The target is the bacterial antitoxin HigA-1, and the binder is a nanobody.

Target sequence: MAKKKKKQKDPSLLIHPGEILKSEFLDPMGISMYRLAKSIGVPQTRISNICLGRTSITADTALRLGKFFNMEPEFWSNLQTRYEFDLVLIENGDMLDGIETYQAA

Starting nanobody, numbered sequentially along the chain shown: DVQLVESGGGLVQPGGSLRLSCAYSGSIYTIKAIDWYRQAPGKERELVAGIGNEYLRPADSTNYADSVKGRFTISRDSAKNTVYLQMNSLKPEDTAVYYCNARGLVPPLGNNYWGQGTQVTVSS

The predicted pose of the binder on its target:
């Protein structure tokens, strides 16, 4: 009997930080992706790819967003990190079971 | 944009315990902090405890009014979008309507939003 790897969480339940940027910041504030990109000095395609969930929010982008919104840039970096950890754990949640914790003497 | 619903209030004897819940919904990522306030009859609303956004540093930072330190504990269950206020060793002076408040992360998002309140009565 082969042991099936059971996927416990649907990846569609993950929320990309770009979806948060679009739906909880830009849309309610009436700020277009074009206006944001122009305001923070990046190509519009960087912002559109982030908002579509295609690419990550890098440290450079997080710093620019932090300045634009007058907020801690780590907010964006922490959202990105949470997303990446959750994605790995959903796709391969038992990968860590074979790793023994280091024990100092 | 943010909705807050308190629950868990009631009548309890001195020395007893209650746990209040504040379920938050809507634009939840724009919330900087969730605070519990209370207002006793004839008194001004006062801060009781607060818990910060989990994506800021330090994550889930907490603060307490001096009058409740050591007796009350604020916590968050992010999977349920709920903040709890565990109230132990309750005293008659803790009697009040308890309100949940959400502070916004950036203007104009997440303005101050208030729940409708839940009554806590500590009486023998």
């Amino acid at each position: 009997m082969a042991k099936k790897k059971k996927k416990q969480k649907d990846p569609s339940l993950l929320i990309h930080p770009g979806e948060i940027l679009k739906s909880e910041f830009l849309d309610p504030m009436g700020i277009s992706m074009y206006r944001l990109a122009k305001s923070i000095g990046v190509p519009q395609t960087r912002i559109s790819n982030i908002c579509l969930g295609r690419t990550s929010i890098t440290a450079d982008t997080a710093l620019r967003l932090g300045k634009f919104f007058n907020m801690e840039p780590e907010f964006w970096s922490n959202l990105q990190t949470r997303y990446e950890f959750d994605l790995v754990l959903i796709e391969n949640g038992d990968m860590l079971d074979g790793i023994e914790t280091y024990q100092a003497a | 944009d943010v909705q807050l619903v308190e629950s868990g209030g009631g009548l309890v004897q001195p020395g007893g315990s209650l746990r209040l819940s504040c379920a938050y919904s809507g634009s939840i990522y724009t919330i900087k902090a969730i605070d519990w306030y209370r207002q006793a009859p004839g008194k001004e609303r006062e801060l009781v405890a607060g818990i910060g956004n989990e994506y800021l540093r330090p994550a889930d930072s907490t603060n307490y009014a001096d009058s409740v330190k050591g007796r009350f504990t604020i916590s968050r269950d992010s999977a349920k979008n709920t903040v709890y206020l565990q109230m132990n060793s309750l005293k008659p002076e803790d009697t009040a309507v308890y309100y949940c408040n959400a502070r916004g992360l950036v203007p104009p998002l997440g303005n101050n939003y208030w729940g409708q309140g839940t009554q806590v009565t500590v009486s023998s």

The structures and the effects of mutations described here were all computed, the effects from scores of the modelled interface; none was measured in an experiment.

What happens when S27R + Y29R + L105V go into the starting design, the first incumbent (the best design so far)? In CDR1, Ser27 sits at the edge of target Glu24, while Tyr29 packs on Ile15, Ile20, Glu24 and Leu79 and makes a backbone hydrogen bond to Glu24. In CDR3, Leu105 packs on Met71 and Phe75.

Result: The variant is predicted to bind much more weakly, and the incumbent stays. The model gives no reliable placement for the new side chains. Putting a charged arginine where Tyr29 met greasy residues is a likely problem, though the three mutations were not separated.

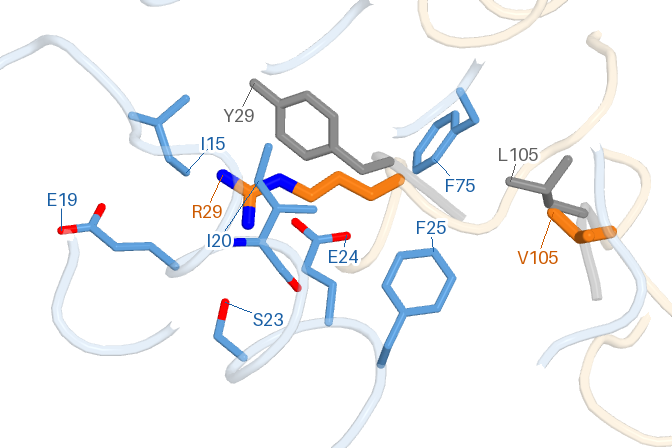
Y29R and L105V laid onto the earlier design's pose, with the old side chains gray, the new ones orange and target residues including Ile15, Ile20 and Phe75 blue. Only one of the repeated predictions is pictured each time, with dashes for its possible hydrogen bonds; the description keeps to bonds found in a majority of the models.

Can CDR2 and CDR3 take L56G + R57F + P108A? Leu56 packs on target Glu72 and Phe75, Arg57 hydrogen-bonds to Asn78, and Pro108 packs on Met29.

Result: This variant is predicted to bind more weakly, so the starting design remains the incumbent. The new contacts can't be read with confidence. Glycine has no side chain to cover Phe75, which may account for part of the loss.

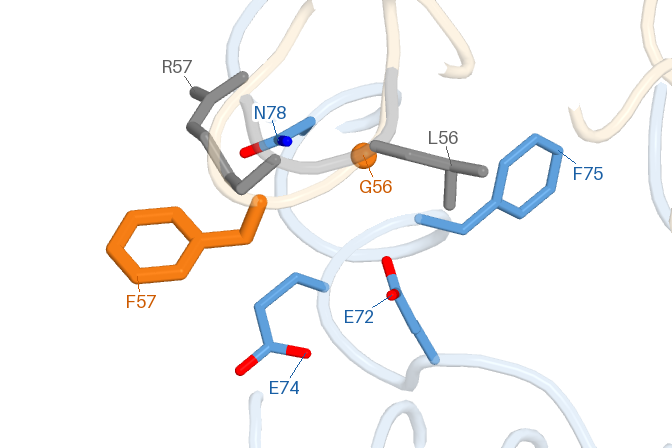
L56G and R57F beside target residues Glu72, Glu74, Phe75 and Asn78.

What if CDR2 is trimmed slightly, with Y55F + L56V? Tyr55 packs on target Phe75, Asn78, Leu79 and Arg82, with a backbone hydrogen bond to Asn78 and another hydrogen bond to Arg82. Leu56 covers Glu72 and Phe75.

Result: The pair is predicted to be deleterious, and the incumbent is unchanged. The modelled pose is too uncertain to show what replaced the old contacts. Losing the tyrosine hydroxyl, and with it a polar partner for Arg82, is one possible cause; the smaller valine is another.

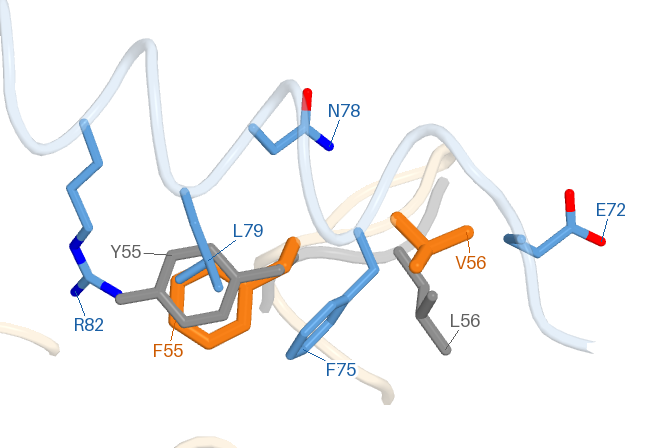
Y55F and L56V near target residues Phe75, Asn78, Leu79 and Arg82.

Does the shape of the greasy CDR3 side chains matter? L105I + L109I keeps both positions hydrophobic. Leu105 packs on target Met71 and Phe75, and Leu109 on Phe25 and Met29.

Result: Weaker binding is predicted, and the starting design holds its place. No trustworthy contacts emerge for either isoleucine. Since greasiness is nearly unchanged, the different branching of isoleucine may fit less well, at one position or both.

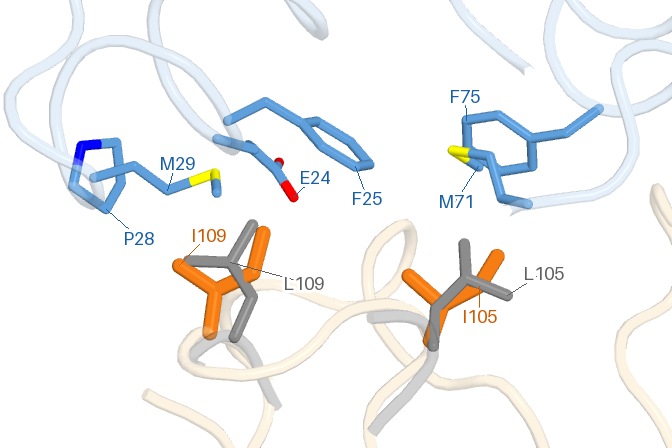
L105I and L109I, with target residues Phe25, Met29, Met71 and Phe75.

How does Y55F + R57P + L109I compare? Before the change, Tyr55 packs on target Phe75, Asn78, Leu79 and Arg82 and hydrogen-bonds to Arg82, as well as to Asn78 through its backbone. Arg57 hydrogen-bonds to Asn78, and Leu109 packs on Phe25 and Met29.

Result: This variant is predicted to bind more tightly and becomes the incumbent, carrying all three mutations forward. Phe55 keeps the packing and the backbone bond but loses the bond to Arg82. Pro57 now packs on Glu74, Ile109 touches only Met29, and Ser27 gains packing on Glu24. Proline's rigidity may steady the CDR2 loop, but the trio doesn't show which mutation helps.

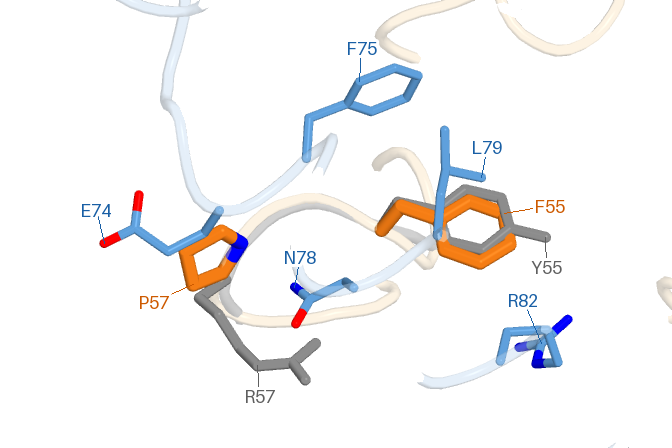
Y55F and R57P against target residues Glu74, Phe75, Asn78 and Arg82.

With Phe55, Pro57 and Ile109 in place, what do Y29F + I109R do? Tyr29 still packs on target Ile15, Ile20, Glu24 and Leu79, with its backbone bonded to Glu24. Ile109 packs on Met29.

Result: The variant is predicted to be strongly deleterious, and the incumbent stays. Neither new side chain is placed reliably. Arginine brings a charge to a greasy contact with Met29, a plausible source of trouble, but the loss of Tyr29's hydroxyl could also contribute.

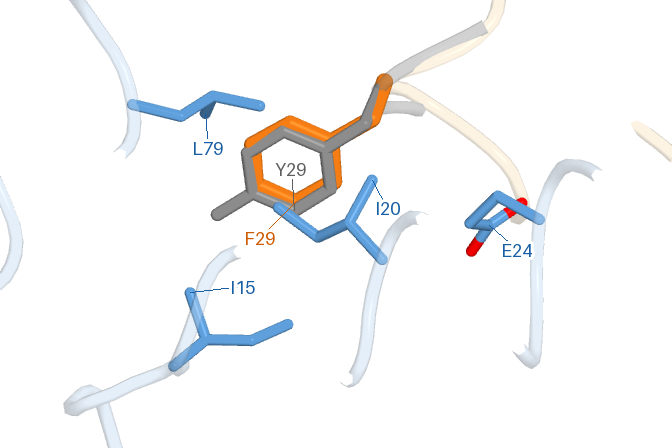
Y29F beside target residues Ile15, Ile20, Glu24 and Leu79.

Would three smaller or reshaped side chains, T30S + F55L + I109V, serve as well? Thr30 in CDR1 packs on target Glu24 and Phe25. Phe55 packs on Phe75, Asn78, Leu79 and Arg82 and has a backbone bond to Asn78, while Ile109 packs on Met29.

Result: Much weaker binding is predicted, and the incumbent survives. This time the contacts are legible: Ser30 trades its packing for a backbone hydrogen bond to Glu24, Leu55 loses its packing on Asn78, and Val109 still meets Met29. The drop looks larger than these shifts explain; lost bulk and the missing aromatic ring may both contribute.

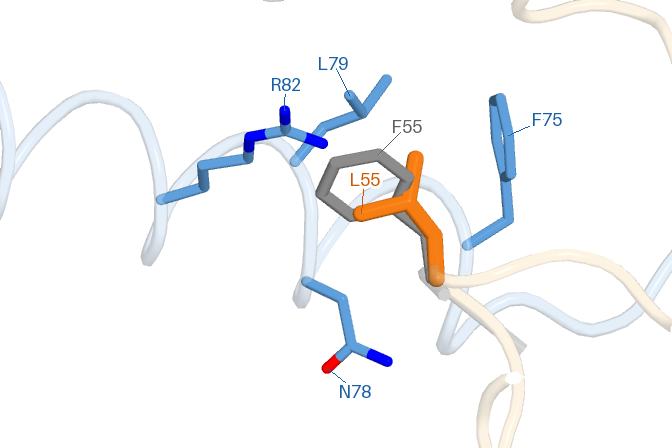
F55L facing target residues Phe75, Asn78, Leu79 and Arg82.

What do K32R + L56V do together? Lys32, in CDR1, has no steady contact with the target. Leu56 packs on target Glu72 and Phe75.

Result: The pair is predicted to be beneficial, so Arg32 and Val56 join the incumbent. Arg32 forms a salt bridge with Glu72, and Val56 keeps both of Leu56's contacts. The new pairing of opposite charges is the likeliest gain, although the two mutations were made together.

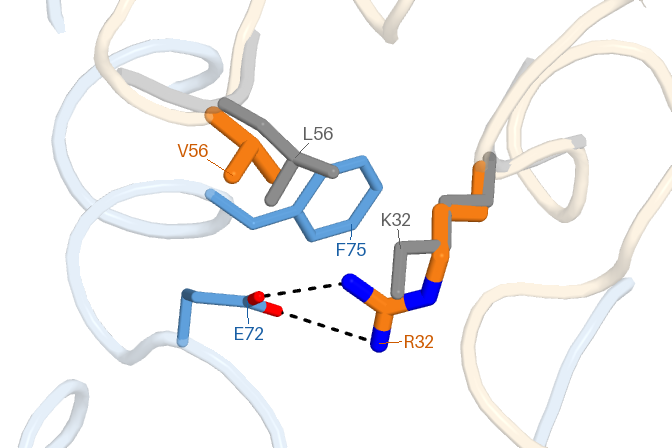
K32R and L56V around target residues Glu72 and Phe75.

Does the hydroxyl at position 55 matter in this new setting? F55Y restores it on its own. Phe55 packs on target Phe75, Asn78, Leu79 and Arg82, with its backbone bonded to Asn78.

Result: The mutation is predicted to be neutral, and the incumbent keeps Phe55. Tyr55 makes the same contacts, without regaining the starting design's hydrogen bond to Arg82. The shared aromatic ring probably does most of the work here.

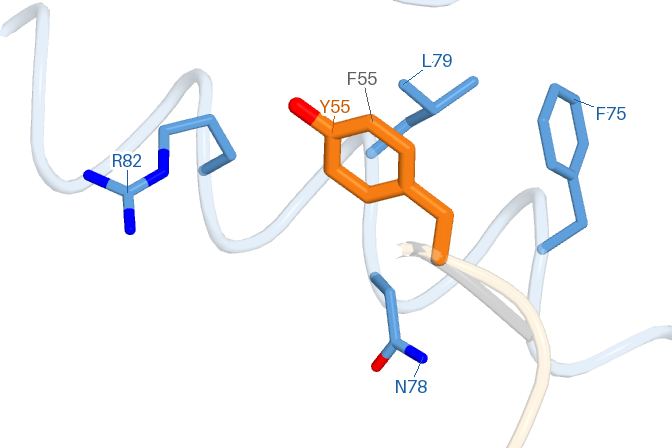
F55Y among target residues Phe75, Asn78, Leu79 and Arg82.

How does the incumbent respond to R32K + N53H + I109R? Arg32 holds its salt bridge with target Glu72, Asn53 in CDR2 only grazes Phe75, and Ile109 now packs on both Phe25 and Met29.

Result: Binding is predicted to be much weaker, and none of the three mutations is kept. Their contacts remain unresolved. As before, a charged side chain at 109 seems poorly matched to Phe25 and Met29, but this combination can't prove it.

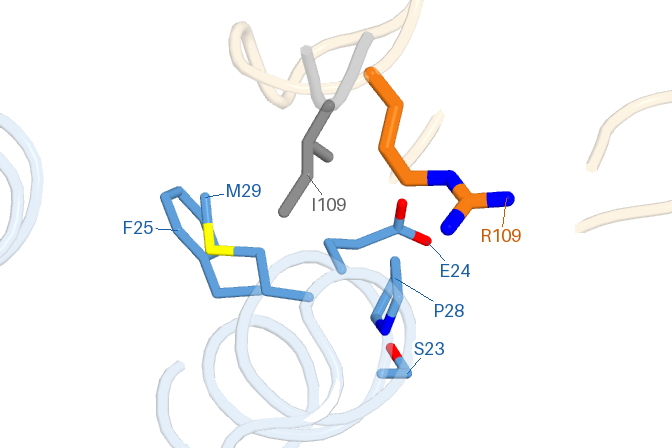
I109R near target residues Phe25, Pro28 and Met29.

Can bulk be redistributed with P57F + V106L + I109V? Pro57 packs on target Glu74. Val106, in CDR3, packs on Phe25, Phe69 and Met71, while Ile109 sits against Phe25 and Met29.

Result: This variant is predicted to be strongly deleterious, leaving the incumbent as it was. The model doesn't settle on a dependable arrangement. All three positions change size or shape at once, so a poorer fit is plausible but can't be traced to one of them.

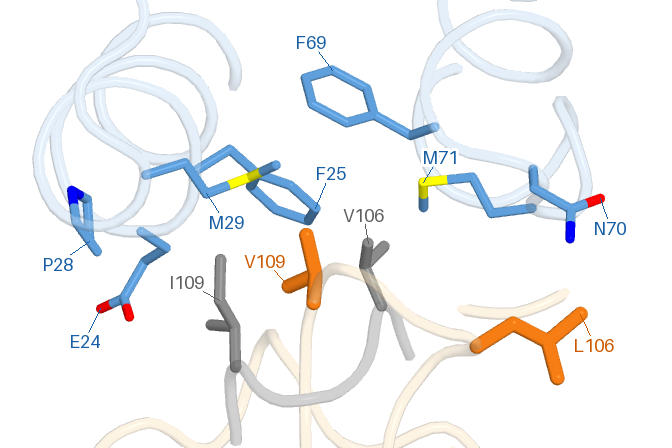
V106L and I109V with target residues Phe25, Met29, Phe69 and Met71.

What follows from R32K + P57R + I109R? Arg32 is paired with target Glu72, Pro57 packs on Glu74, and Ile109 covers Phe25 and Met29.

Result: The predicted loss is again large, and the incumbent stands. No new contact can be assigned with confidence. Arg57 might have been expected to attract Glu74, yet any such benefit doesn't rescue the combination.

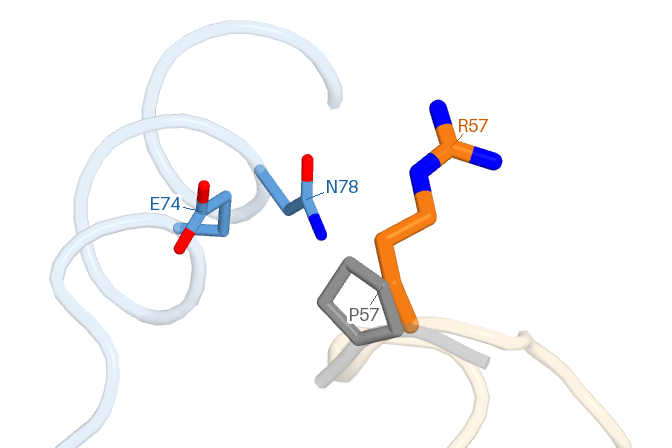
P57R close to target residues Glu74 and Asn78.

Is there room for Y29F + P57R + L105P? Tyr29 packs on target Ile15, Ile20, Glu24 and Leu79 and has its backbone bond to Glu24. Pro57 touches Glu74, and Leu105 now packs on Phe75 alone.

Result: The variant is predicted to bind far more weakly, and the incumbent is retained. Its interface is not modelled reliably. Proline at 105 is both smaller than leucine and more rigid, which may disturb CDR3, but the other two mutations blur the picture.

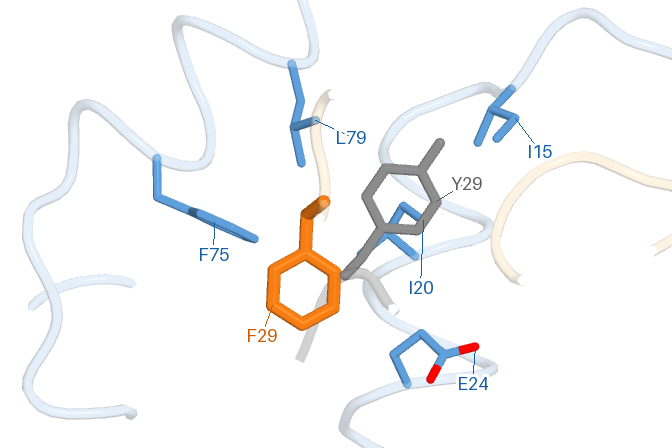
Y29F by target residues Ile15, Ile20, Glu24 and Leu79.

What about R32K + L105A + I109Y? The residues being replaced are Arg32, in its salt bridge with target Glu72; Leu105, packed on Phe75; and Ile109, packed on Phe25 and Met29.

Result: A large loss is predicted, and the incumbent doesn't change. The replacement contacts are uncertain. Alanine offers much less greasy surface to Phe75, a reasonable partial explanation, while the larger Tyr109 may also fit badly.

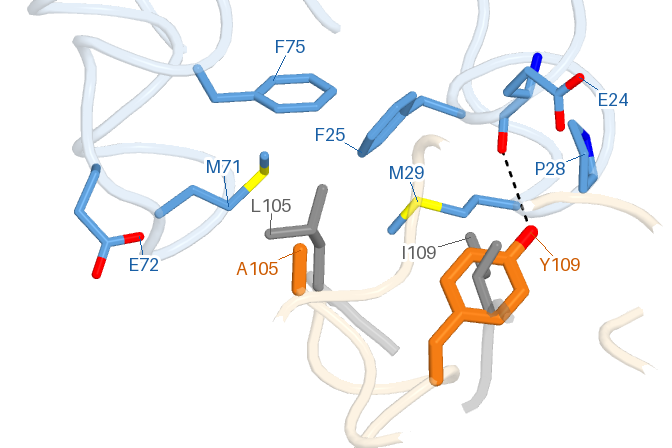
L105A and I109Y with target residues Phe25, Met29, Met71 and Phe75.

Can the incumbent absorb Y29F + R32L + I109P? Tyr29 packs on target Ile15, Ile20, Glu24 and Leu79, with its backbone bonded to Glu24. Arg32 pairs with Glu72, and Ile109 packs on Phe25 and Met29.

Result: The trio is predicted to be strongly deleterious, and the incumbent carries on. No firm pose supports a new set of contacts. Leucine is uncharged and can't form a salt bridge with Glu72, which probably accounts for some of the loss.

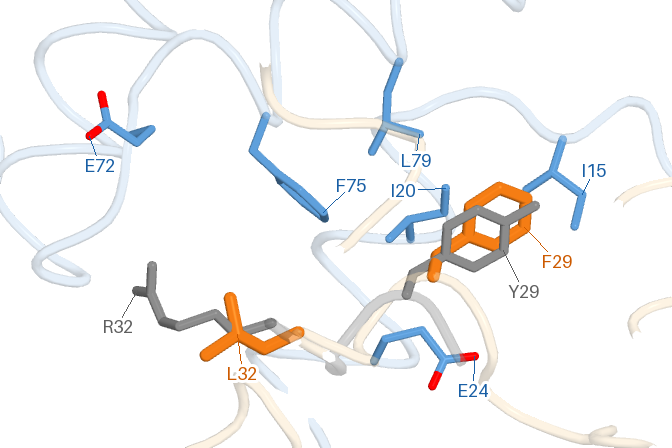
Y29F and R32L near target residues Ile15, Ile20, Glu24 and Glu72.

What does position 109 do when tested alone, with I109L? Ile109 packs on target Phe25 and Met29 in CDR3, and the mutation brings back the starting design's leucine.

Result: The variant is predicted to bind more tightly and becomes the incumbent, now with Leu109. The contacts listed are the same two, so they don't explain the gain. Leucine's different branching may simply fill the space better.

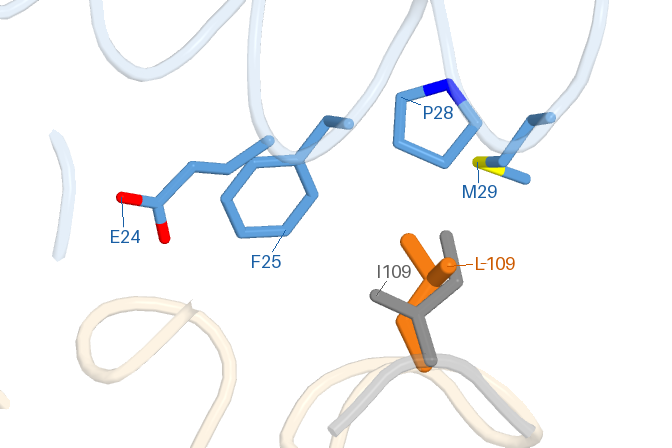
I109L between target residues Glu24, Phe25, Pro28 and Met29.

And position 57 alone? P57R likewise returns a starting residue, replacing the Pro57 that packs on target Glu74.

Result: The single mutation is predicted to be strongly deleterious, so the incumbent keeps Pro57. Arg57 has no reliable modelled contacts. Charge alone would suggest attraction to Glu74, so the loss may instead reflect the loop giving up proline's rigidity.

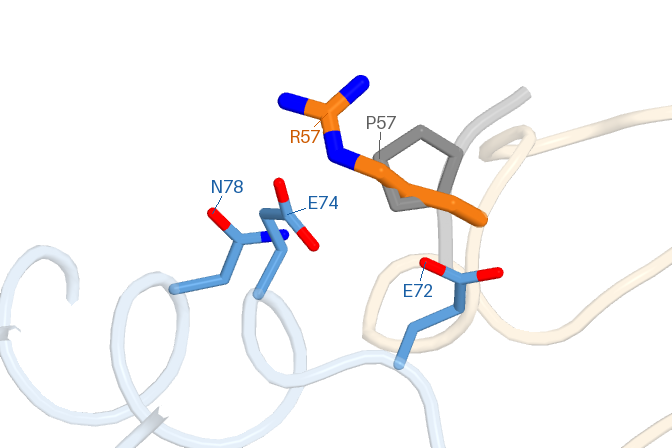
P57R with target residues Glu72, Glu74 and Asn78.

Do P57S + L109W suit the same two sites? Pro57 packs on target Glu74, and Leu109 on Phe25 and Met29.

Result: Much weaker binding is predicted, and the incumbent holds. Neither replacement is placed with confidence. Serine is more flexible than proline and tryptophan far bulkier than leucine; either change could hurt, and the pair doesn't tell them apart.

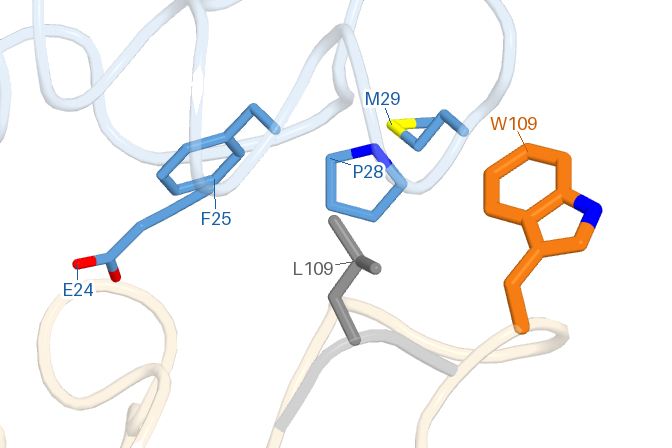
L109W laid onto the earlier design's pose, beside target residues Phe25, Pro28 and Met29.

How do I28M + R32K + L105F fare? Ile28 in CDR1 makes only marginal contact with target Glu24, Arg32 pairs with Glu72, and Leu105 packs on Phe75.

Result: The variant is predicted to bind more weakly, and the incumbent is not replaced. Phe105 packs on both Met71 and Phe75, and Asn53 and Val106 pick up packing on Phe75 and Met29. But Lys32 is left at the fringe of Glu72, Met28 has no steady contact, and Tyr29 loses its packing on Ile15 and its backbone bond to Glu24. The weakened charge pairing is a likely contributor.

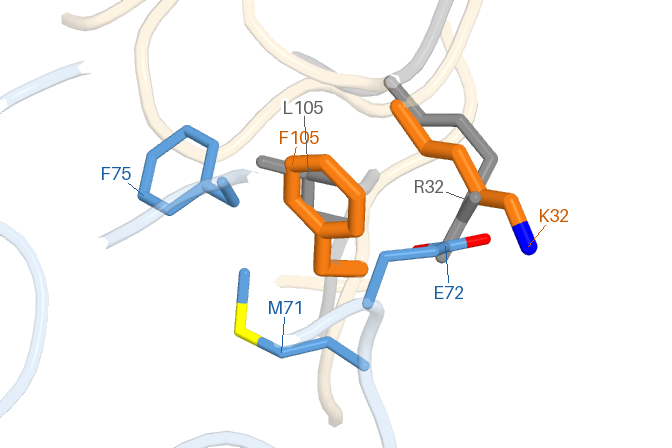
R32K and L105F around target residues Glu72, Met71 and Phe75.

The best design overall is therefore the incumbent established by I109L. It differs from the starting nanobody by K32R + Y55F + L56V + R57P, with Leu109 as at the outset, and is predicted to bind far more tightly than the start.

Final nanobody: DVQLVESGGGLVQPGGSLRLSCAYSGSIYTIRAIDWYRQAPGKERELVAGIGNEFVPPADSTNYADSVKGRFTISRDSAKNTVYLQMNSLKPEDTAVYYCNARGLVPPLGNNYWGQGTQVTVSS

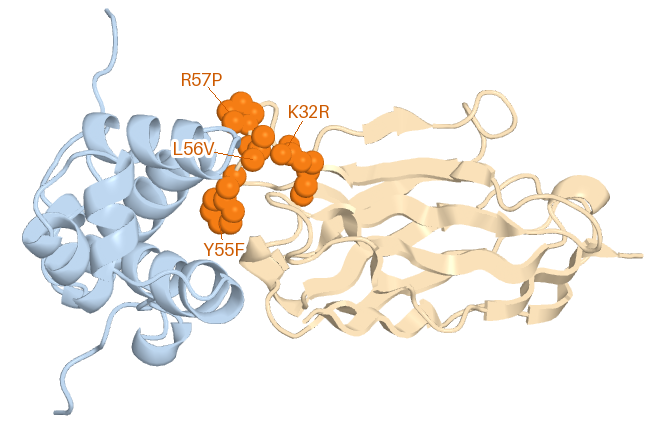
The whole final complex, with the target pale blue, the nanobody pale orange and the side chains that differ from the start shown as orange spheres.

What does this target want from a binder? The predictions favor a mostly greasy surface framed by well-placed charges. At position 109, leucine against target Phe25 and Met29 is favored over isoleucine in a direct comparison; variants with arginine, valine, tyrosine, proline or tryptophan there all lose, though always alongside other mutations. At 55, an aromatic ring suits Phe75, Leu79 and their neighbors, and phenylalanine and tyrosine come out about equal.

Position 57 favors proline over arginine, again in a direct comparison, and phenylalanine and serine appear only in losing combinations. At 32, arginine paired with target Glu72 looks best, though it was never tested alone. Valine at 56 works beside Arg32, but lost when paired with Y55F in the starting design, so its own value is open.

Tyr29, Leu105 and Val106 are best left alone: every variant that changes them loses, though none isolates them. Glu54, never varied, keeps a salt bridge with target Arg82 in the final model. The things to avoid, as far as these predictions go, are charge at 29 or 109, loss of the positive charge at 32, and a more flexible residue in place of Pro57.